Binder replacements against a DUF4178 domain-containing protein

The target is a DUF4178 domain-containing protein from unclassified Planctomycetota.

Target sequence: MWWQWGLYGFGGLLFVLIVAGWRPVRSVLREIRTERARELFHLQRERLELKFYELARKSGKPRGLRWIDADWEDSVKYVRERRSGDMVALVGITVRFEAVPGEGMEDNPNVSNPRDATAVFNYHRGRWITEGRALFNMSPDTAIDRYHDDYEPVPAPEPNR

Starting minibinder sequence: PIPPPKSREEFLEALDEIEDPEEVAELFALANGDDDDEERSIASLYLDFFGDEKGFKKFLASL

Predicted complex (target, then binder):
């Protein structure tokens, strides 16, 4: 009779210990997935840049302007989108435009000035994608600071030994 | 807070009443739908091209 209460107490304690042990395991698994995503972005970077540029040109945004060039920065800032939990890669670009005839920008001298922007890439279901979205007038660091409610910075990886 | 315009006529009426370039940019972002972050950044880009609300408004009215 009383040994059954001891058995329930032991089982309850074991359950608590197992539940507490899942937190470190989940943390390690998340770090592994984060590192795999970083490696994959690096491997696919040229393809992703070309896809981004193709989509950005086809988007018709900004209205009145045509993308004629984009210069890519080497560095990447990684964040995690709080809403979805997905990784996001932010890459700085310098964009050059020309005015689209008949759309109100033809006589604007400021169109010829290169513009800083941040290109956005999303890691979803094991792969990097892009919708060709740019955050204009922002570096990746500025975008992270401005959208801190939406983005959680991903720490730099520890150096391997 | 600026309510989203429901028609082009409502957009143009709201546009005429606003003198603050930042409010013009917010109106533009709201009028263009679901992605406020991208549209706000585009509005910021247009502000740089025009320098003040008058040129910006004239451009938006021509769209």
């Amino acid at each position: 009779m009383w040994w059954q209460w001891g058995l329930y107490g032991f089982g309850g304690l074991l359950f608590v210990l197992i539940v507490a042990g899942w937190r470190p395991v989940r943390s390690v698994l998340r770090e592994i997935r984060t590192e795999r995503a970083r490696e994959l972005f690096h491997l696919q970077r040229e393809r992703l840049e070309l896809k981004f540029y193709e989509l950005a040109r086809k988007s018709g945004k900004p209205r009145g302007l045509r993308w004629i060039d984009a210069d890519w920065e080497d560095s990447v800032k990684y964040v995690r989108e709080r809403r979805s939990g997905d990784m996001v890669a932010l890459v700085g670009i310098t964009v050059r435009f020309e005015a689209v005839p008949g759309e109100g920008m033809e006589d604007n001298p400021n169109v010829s000035n290169p513009r800083d922007a941040t290109a956005v890439f999303n890691y979803h279901r094991g792969r990097w994608i892009t919708e060709g979205r740019a955050l204009f007038n922002m570096s990746p660091d500025t975008a992270i600071d401005r959208y801190h409610d939406d983005y959680e910075p991903v720490p730099a990886p520890e150096p391997n030994r | 807070p600026i309510p989203p315009p429901k028609s082009r006529e409502e957009f143009l009426e709201a546009l005429d009443e606003i003198e603050d370039p930042e409010e013009v940019a917010e109106l533009f972002a709201l009028a263009n739908g679901d992605d406020d972050d991208e549209e706000r950044s585009i509005a910021s880009l247009y502000l740089d091209f025009f320098g003040d609300e008058k040129g910006f408004k004239k451009f938006l009215a021509s769209l």

All structures and outcomes here are computed predictions, and none has been tested by experiment.

1. The binder replacements I42->M, Y46->R and F49->R together score far below the starting design, which remains the running best. All lie in helix 3. Originally, I42 and Y46 rest against the target's P62, while F49 nestles among target residues L65, M105, N110, V111 and R115. The variant has no reliable predicted placement. An arginine beside the positive R115 is a plausible liability, though its effect is not isolated.

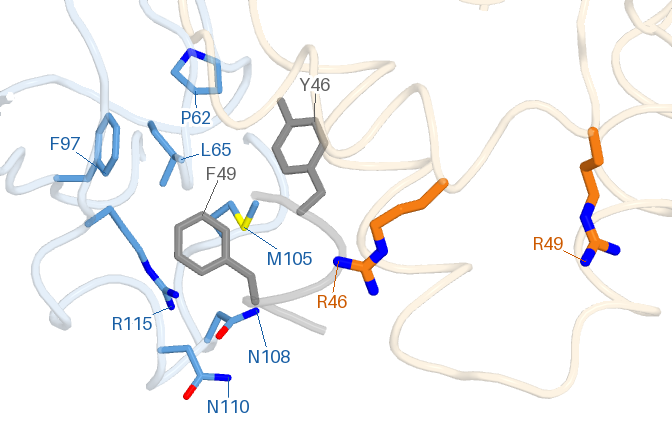
F49->R and Y46->R overlaid on the earlier pose near target P62, L65, M105 and R115, with old side chains gray, new ones orange and target residues blue. These views use one predicted model apiece and draw its polar contacts as dashes; the discussion ignores those that don't recur across predictions.

2. With F50->Q alone, predicted affinity decreases sharply. The binder's F50 lies against the target's M105, and with glutamine there the complex no longer takes a dependable shape. An aromatic face pairs well with methionine's polarizable thioether, and a polar amide is probably a poor substitute.

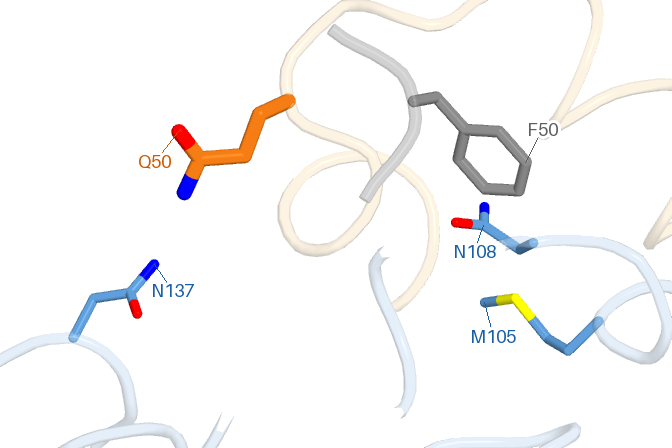
F50->Q overlaid on the earlier pose, with target M105, N108 and N137.

3. L45->Q is computed to be highly unfavorable. The binder's L45 sits mid-helix against target P62, F97, R115 and F136, and the variant's position on the target is uncertain. Glutamine is near leucine in size, so the likely cost is stripping water from an amide in largely nonpolar surroundings.

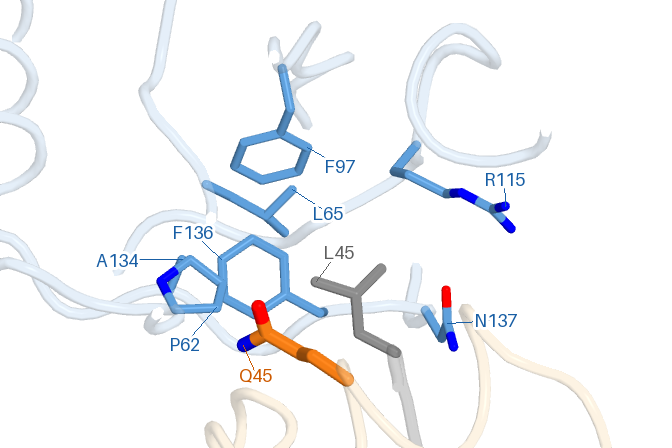
L45->Q overlaid on the earlier pose, with target P62, F97, R115 and F136.

4. A variant combining S44->Q, F59->I and L63->Y scores well below the running best. Beforehand, the binder's S44 hydrogen-bonds to target N137, F59 in helix 4 covers target G104 and M105, and the terminal L63 touches the target's R63. No trustworthy arrangement emerges afterward, so the loss cannot be traced to any one site.

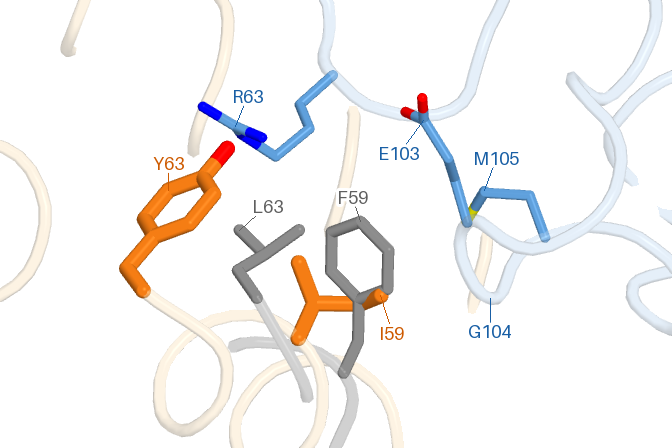
F59->I and L63->Y, with target R63, G104 and M105.

5. Predicted affinity decreases steeply with L45->E, and again the binder finds no settled position. Glutamate could in principle pair with the target's R115, but it would also bring charge against P62, F97 and F136, where leucine packs. Together with the glutamine result, this suggests that the site needs hydrocarbon.

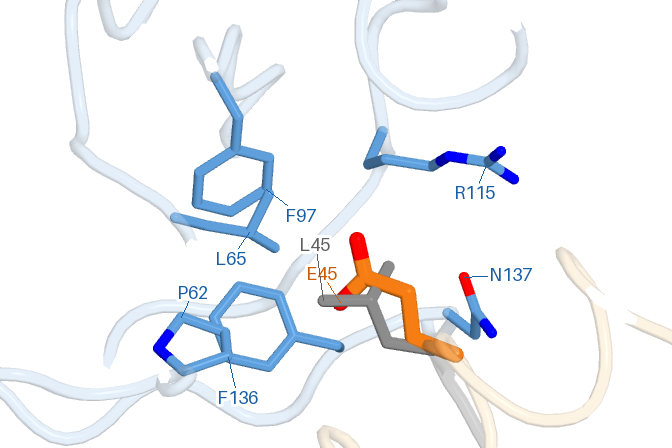
L45->E overlaid on the earlier pose, with target P62, F97, R115 and F136.

6. The combination D35->I, S41->A and Y46->F is computed to be strongly unfavorable. The binder's loop residue D35 has no lasting contact, but S41 and Y46 hydrogen-bond to the target backbone at F136 and R63, respectively. The variant cannot be placed with confidence. Both of the latter replacements delete a hydroxyl, which may leave backbone groups unpaired.

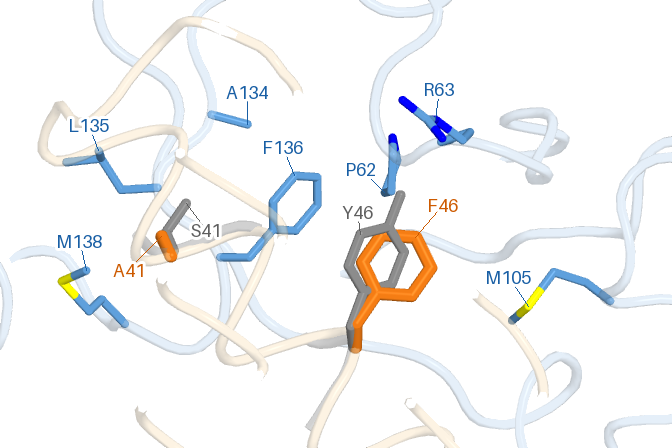
S41->A and Y46->F, with target P62, R63, L135 and F136.

7. D35->E, D48->Y and F49->Y together score far below the running best, leaving no credible model of the complex. In the starting binder, D48 forms a salt bridge with target R115 and a hydrogen bond with N137. Tyrosine removes that charge and adds bulk, while the new hydroxyl at 49 may crowd the site around target L65 and V111. Either could contribute.

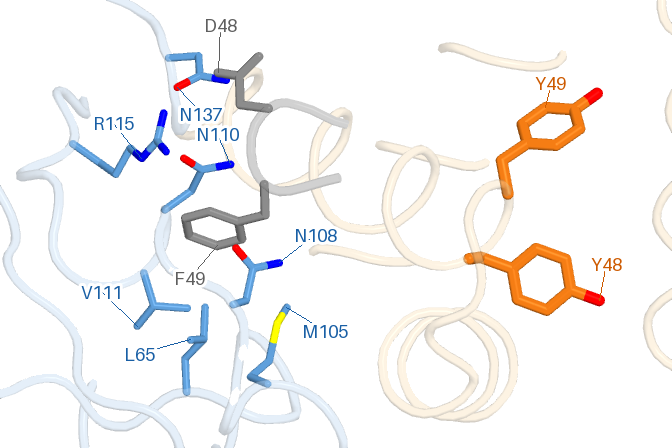
F49->Y and D48->Y overlaid on the earlier pose, with target L65, V111, R115 and N137.

8. With E38->V, predicted affinity increases, and the variant becomes the running best. The binder's E38 makes a salt bridge with target K61 and leans on R133, and valine keeps only the contact with R133. The bridge may be dispensable because the binder's E39 also pairs with K61, and a compact nonpolar group may suit the aliphatic stem of the arginine.

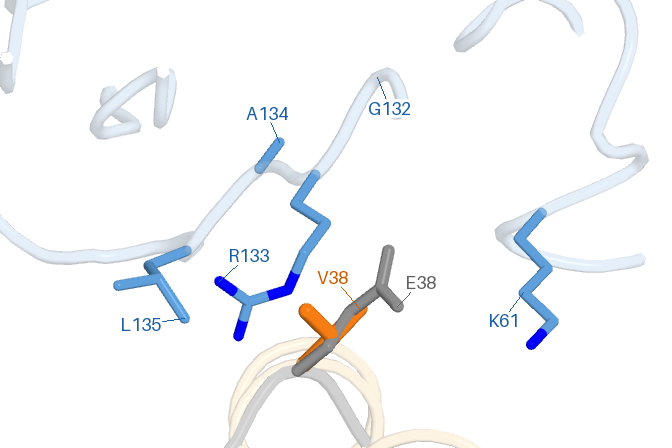
E38->V, with target K61, R133 and L135.

9. F49->M, E53->V and L63->M jointly score above the running best and are all carried forward. The binder's M49 retains packing with target L65, M105, V111 and R115 and backbone hydrogen bonds to N108 and N110, so an aromatic ring seems unnecessary here. Position 53 makes no persistent contact in either form. M63 still touches target R63, without the backbone hydrogen bond that L63 makes in the preceding design, and the binder's D48 loses its salt bridge to R115. These contacts do not explain the gain.

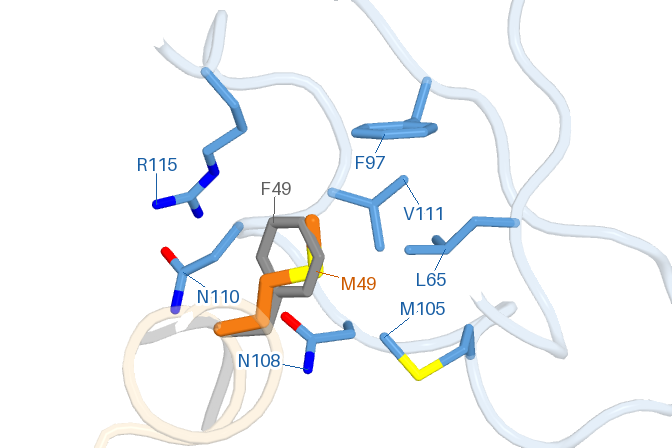
F49->M, with target L65, M105, V111 and R115.

10. Predicted affinity decreases greatly with N32->E, D35->Q and I42->W. The binder's E32 gains a salt bridge to target K61, while E39 switches from K61 to R133. Q35 loses the bridge to R133 that D35 makes in the running best. W42 meets the same target residues as isoleucine (K61, P62 and F136), and some packing is added elsewhere. The bulky indole may fit poorly, but the reshuffled charges could matter too.

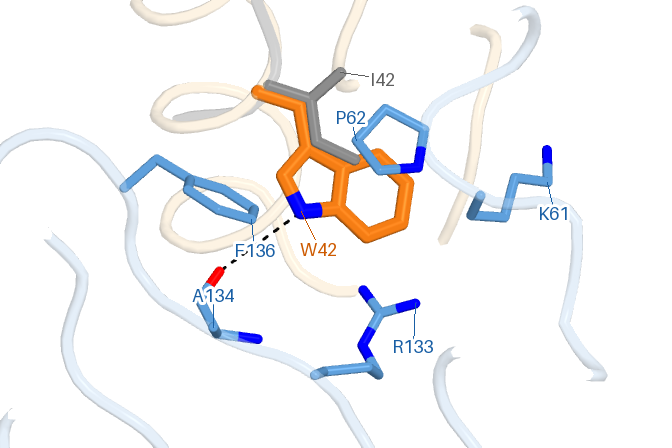
I42->W, with target K61, P62 and F136.

11. The set E39->P, S41->D and M63->Y is computed to be very unfavorable. Proline ends the binder's salt bridge from position 39 to target K61, and the neighboring D35 and V38 both lose hold of R133, perhaps because this end of helix 3 shifts. D41 keeps serine's contacts but puts a charge against target L135 and F136. A backbone hydrogen bond from Y63 to target R63 is not enough to compensate.

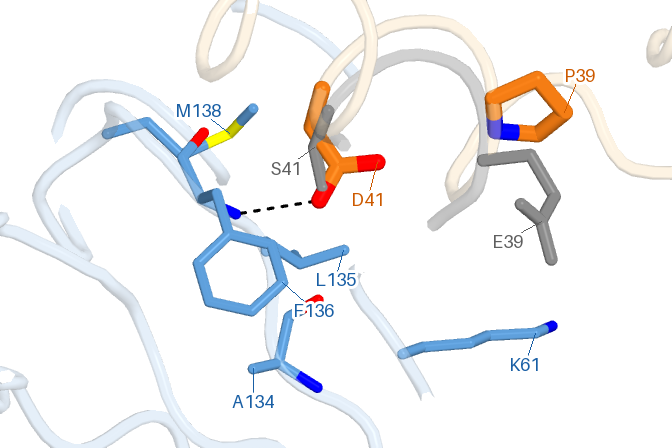
S41->D and E39->P, with target K61, L135 and F136.

12. V38->Y, S41->L and D48->Y together score far below the running best, and the docking becomes uncertain. Each enlarges a binder side chain that faces the target: V38 at R133, S41 at L135 and F136, and D48 at N137. Crowding is a reasonable guess, and leucine also cannot supply serine's side-chain hydrogen bond.

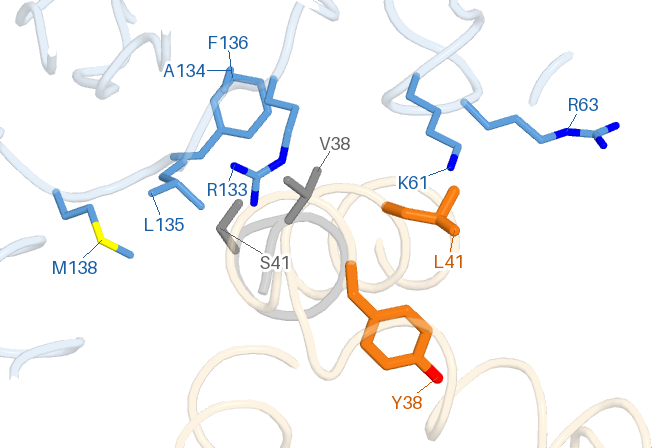
S41->L and V38->Y overlaid on the earlier pose, with target R133, L135 and F136.

13. E39->D, L45->I and D48->Q are computed to be favorable as a group, giving a new running best. The binder's D39 preserves the salt bridge to target K61. I45 stays against R115 and F136 but no longer reaches P62 or F97, and S44 loses its backbone hydrogen bond to N137. Q48 hydrogen-bonds to both R115 and N137, whereas D48 by this stage engages only N137. The longer amide may account for the gain, although no variant tests it alone.

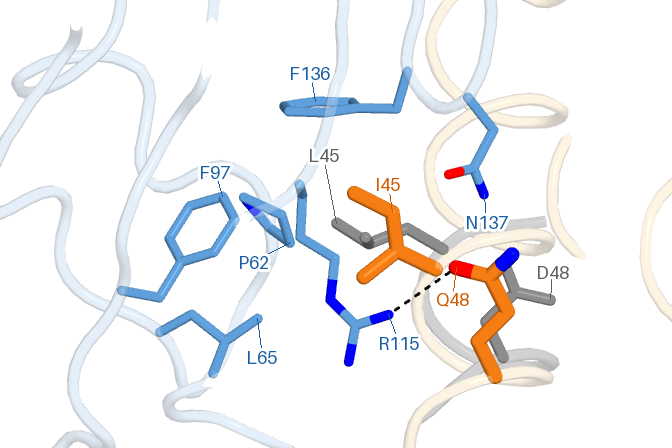
L45->I and D48->Q, with target P62, F97, R115, F136 and N137.

14. S41->A by itself scores far below the running best. Alanine still touches the target's F136 but loses both the hydrogen bond to its backbone and the contact with L135. Since only a hydroxyl is removed, that group appears to be an important anchor for helix 3.

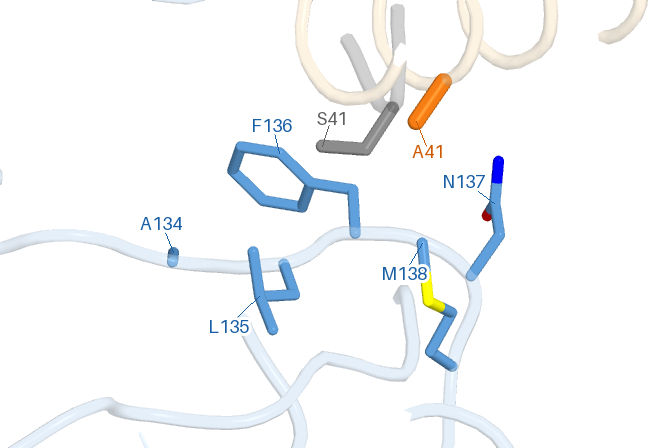
S41->A, with target L135, F136 and N137.

15. Predicted affinity also decreases heavily with S41->K, which leaves the binding geometry unresolved. Serine fits close against the target strand at L135 and F136, where a long, charged lysine probably cannot. The alanine, aspartate, leucine and lysine variants are all consistent with a need for a small, neutral hydrogen-bonding group.

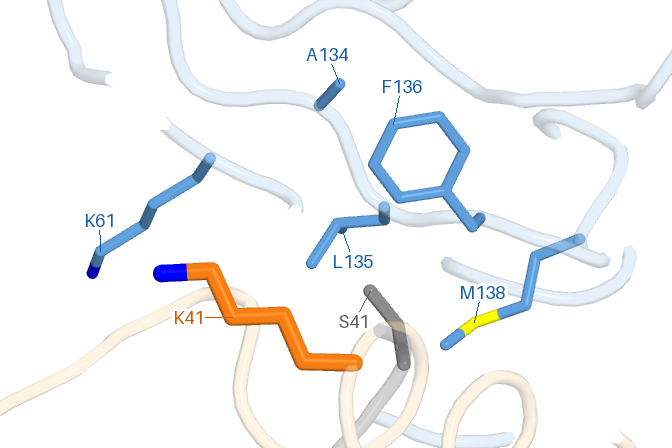
S41->K overlaid on the earlier pose, with target L135, F136 and M138.

16. M49->E is computed to be strongly unfavorable. The binder's E49 gains a salt bridge with target R115 and a hydrogen bond to the V111 backbone, but gives up methionine's packing against L65 and R115. The new polar bonds probably fail to repay the cost of taking a carboxylate out of water and into a partly nonpolar site.

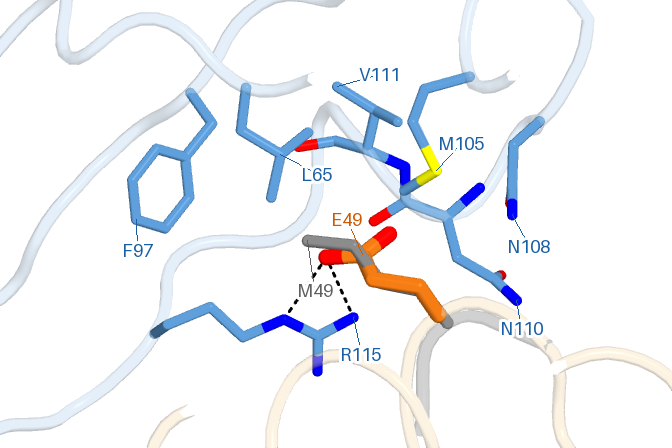
M49->E, with target L65, M105, V111 and R115.

17. With A25->K, F50->W and G55->E, predicted affinity is essentially unchanged, and the running best is retained. Binder positions 25 and 55 have no stable target contact before or after, and D34 comes to rest on target K61. W50 lies against target M105 as phenylalanine does, which suggests that either aromatic ring can serve.

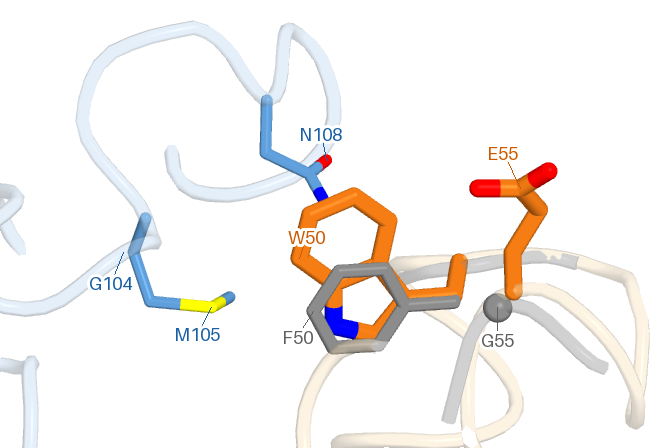
F50->W and G55->E, with target G104, M105 and N108.

The best design overall is variant 13, which carries E38->V, E39->D, L45->I, D48->Q, F49->M, E53->V and L63->M. It scores far above the starting design, and its interface is predicted with confidence.

Final sequence: PIPPPKSREEFLEALDEIEDPEEVAELFALANGDDDDVDRSIASIYLQMFGDVKGFKKFLASM

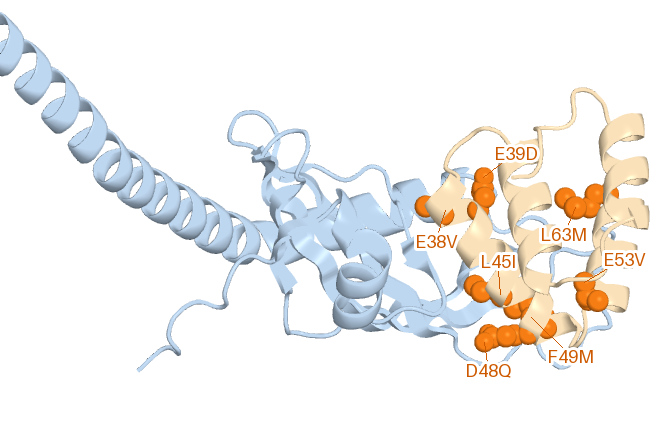
The final complex, with the target pale blue, the binder pale orange and side chains that differ from the start as orange spheres.

The predictions favor a binder whose helix 3 presents nonpolar side chains flanked by well-placed hydrogen bonds. Position 45 suits leucine or isoleucine against target F136 and R115, and position 49 suits methionine or phenylalanine among L65, M105 and V111. Position 50 favors an aromatic ring on M105. Glutamine at 45 or 50 and glutamate at 45 or 49 are best avoided, even where a salt bridge is on offer.

Binder position 41 favors serine, bonded to the target's F136 backbone, over every alternative tried. The best design also uses S44 and Q48 to engage target N137, with Q48 reaching R115 as well. It keeps I42 and Y46 against target P62 and F59 against M105, though these are only ever replaced in combination.

At the edge of the interface, the models favor valine over glutamate at binder position 38, beside target R133, while D34 and D39 pair with target K61 and D35 with R133. Variants with proline at 39 or large aromatic rings at 38, 42 or 48 all score poorly, so these are grounds for caution, although none is tested alone.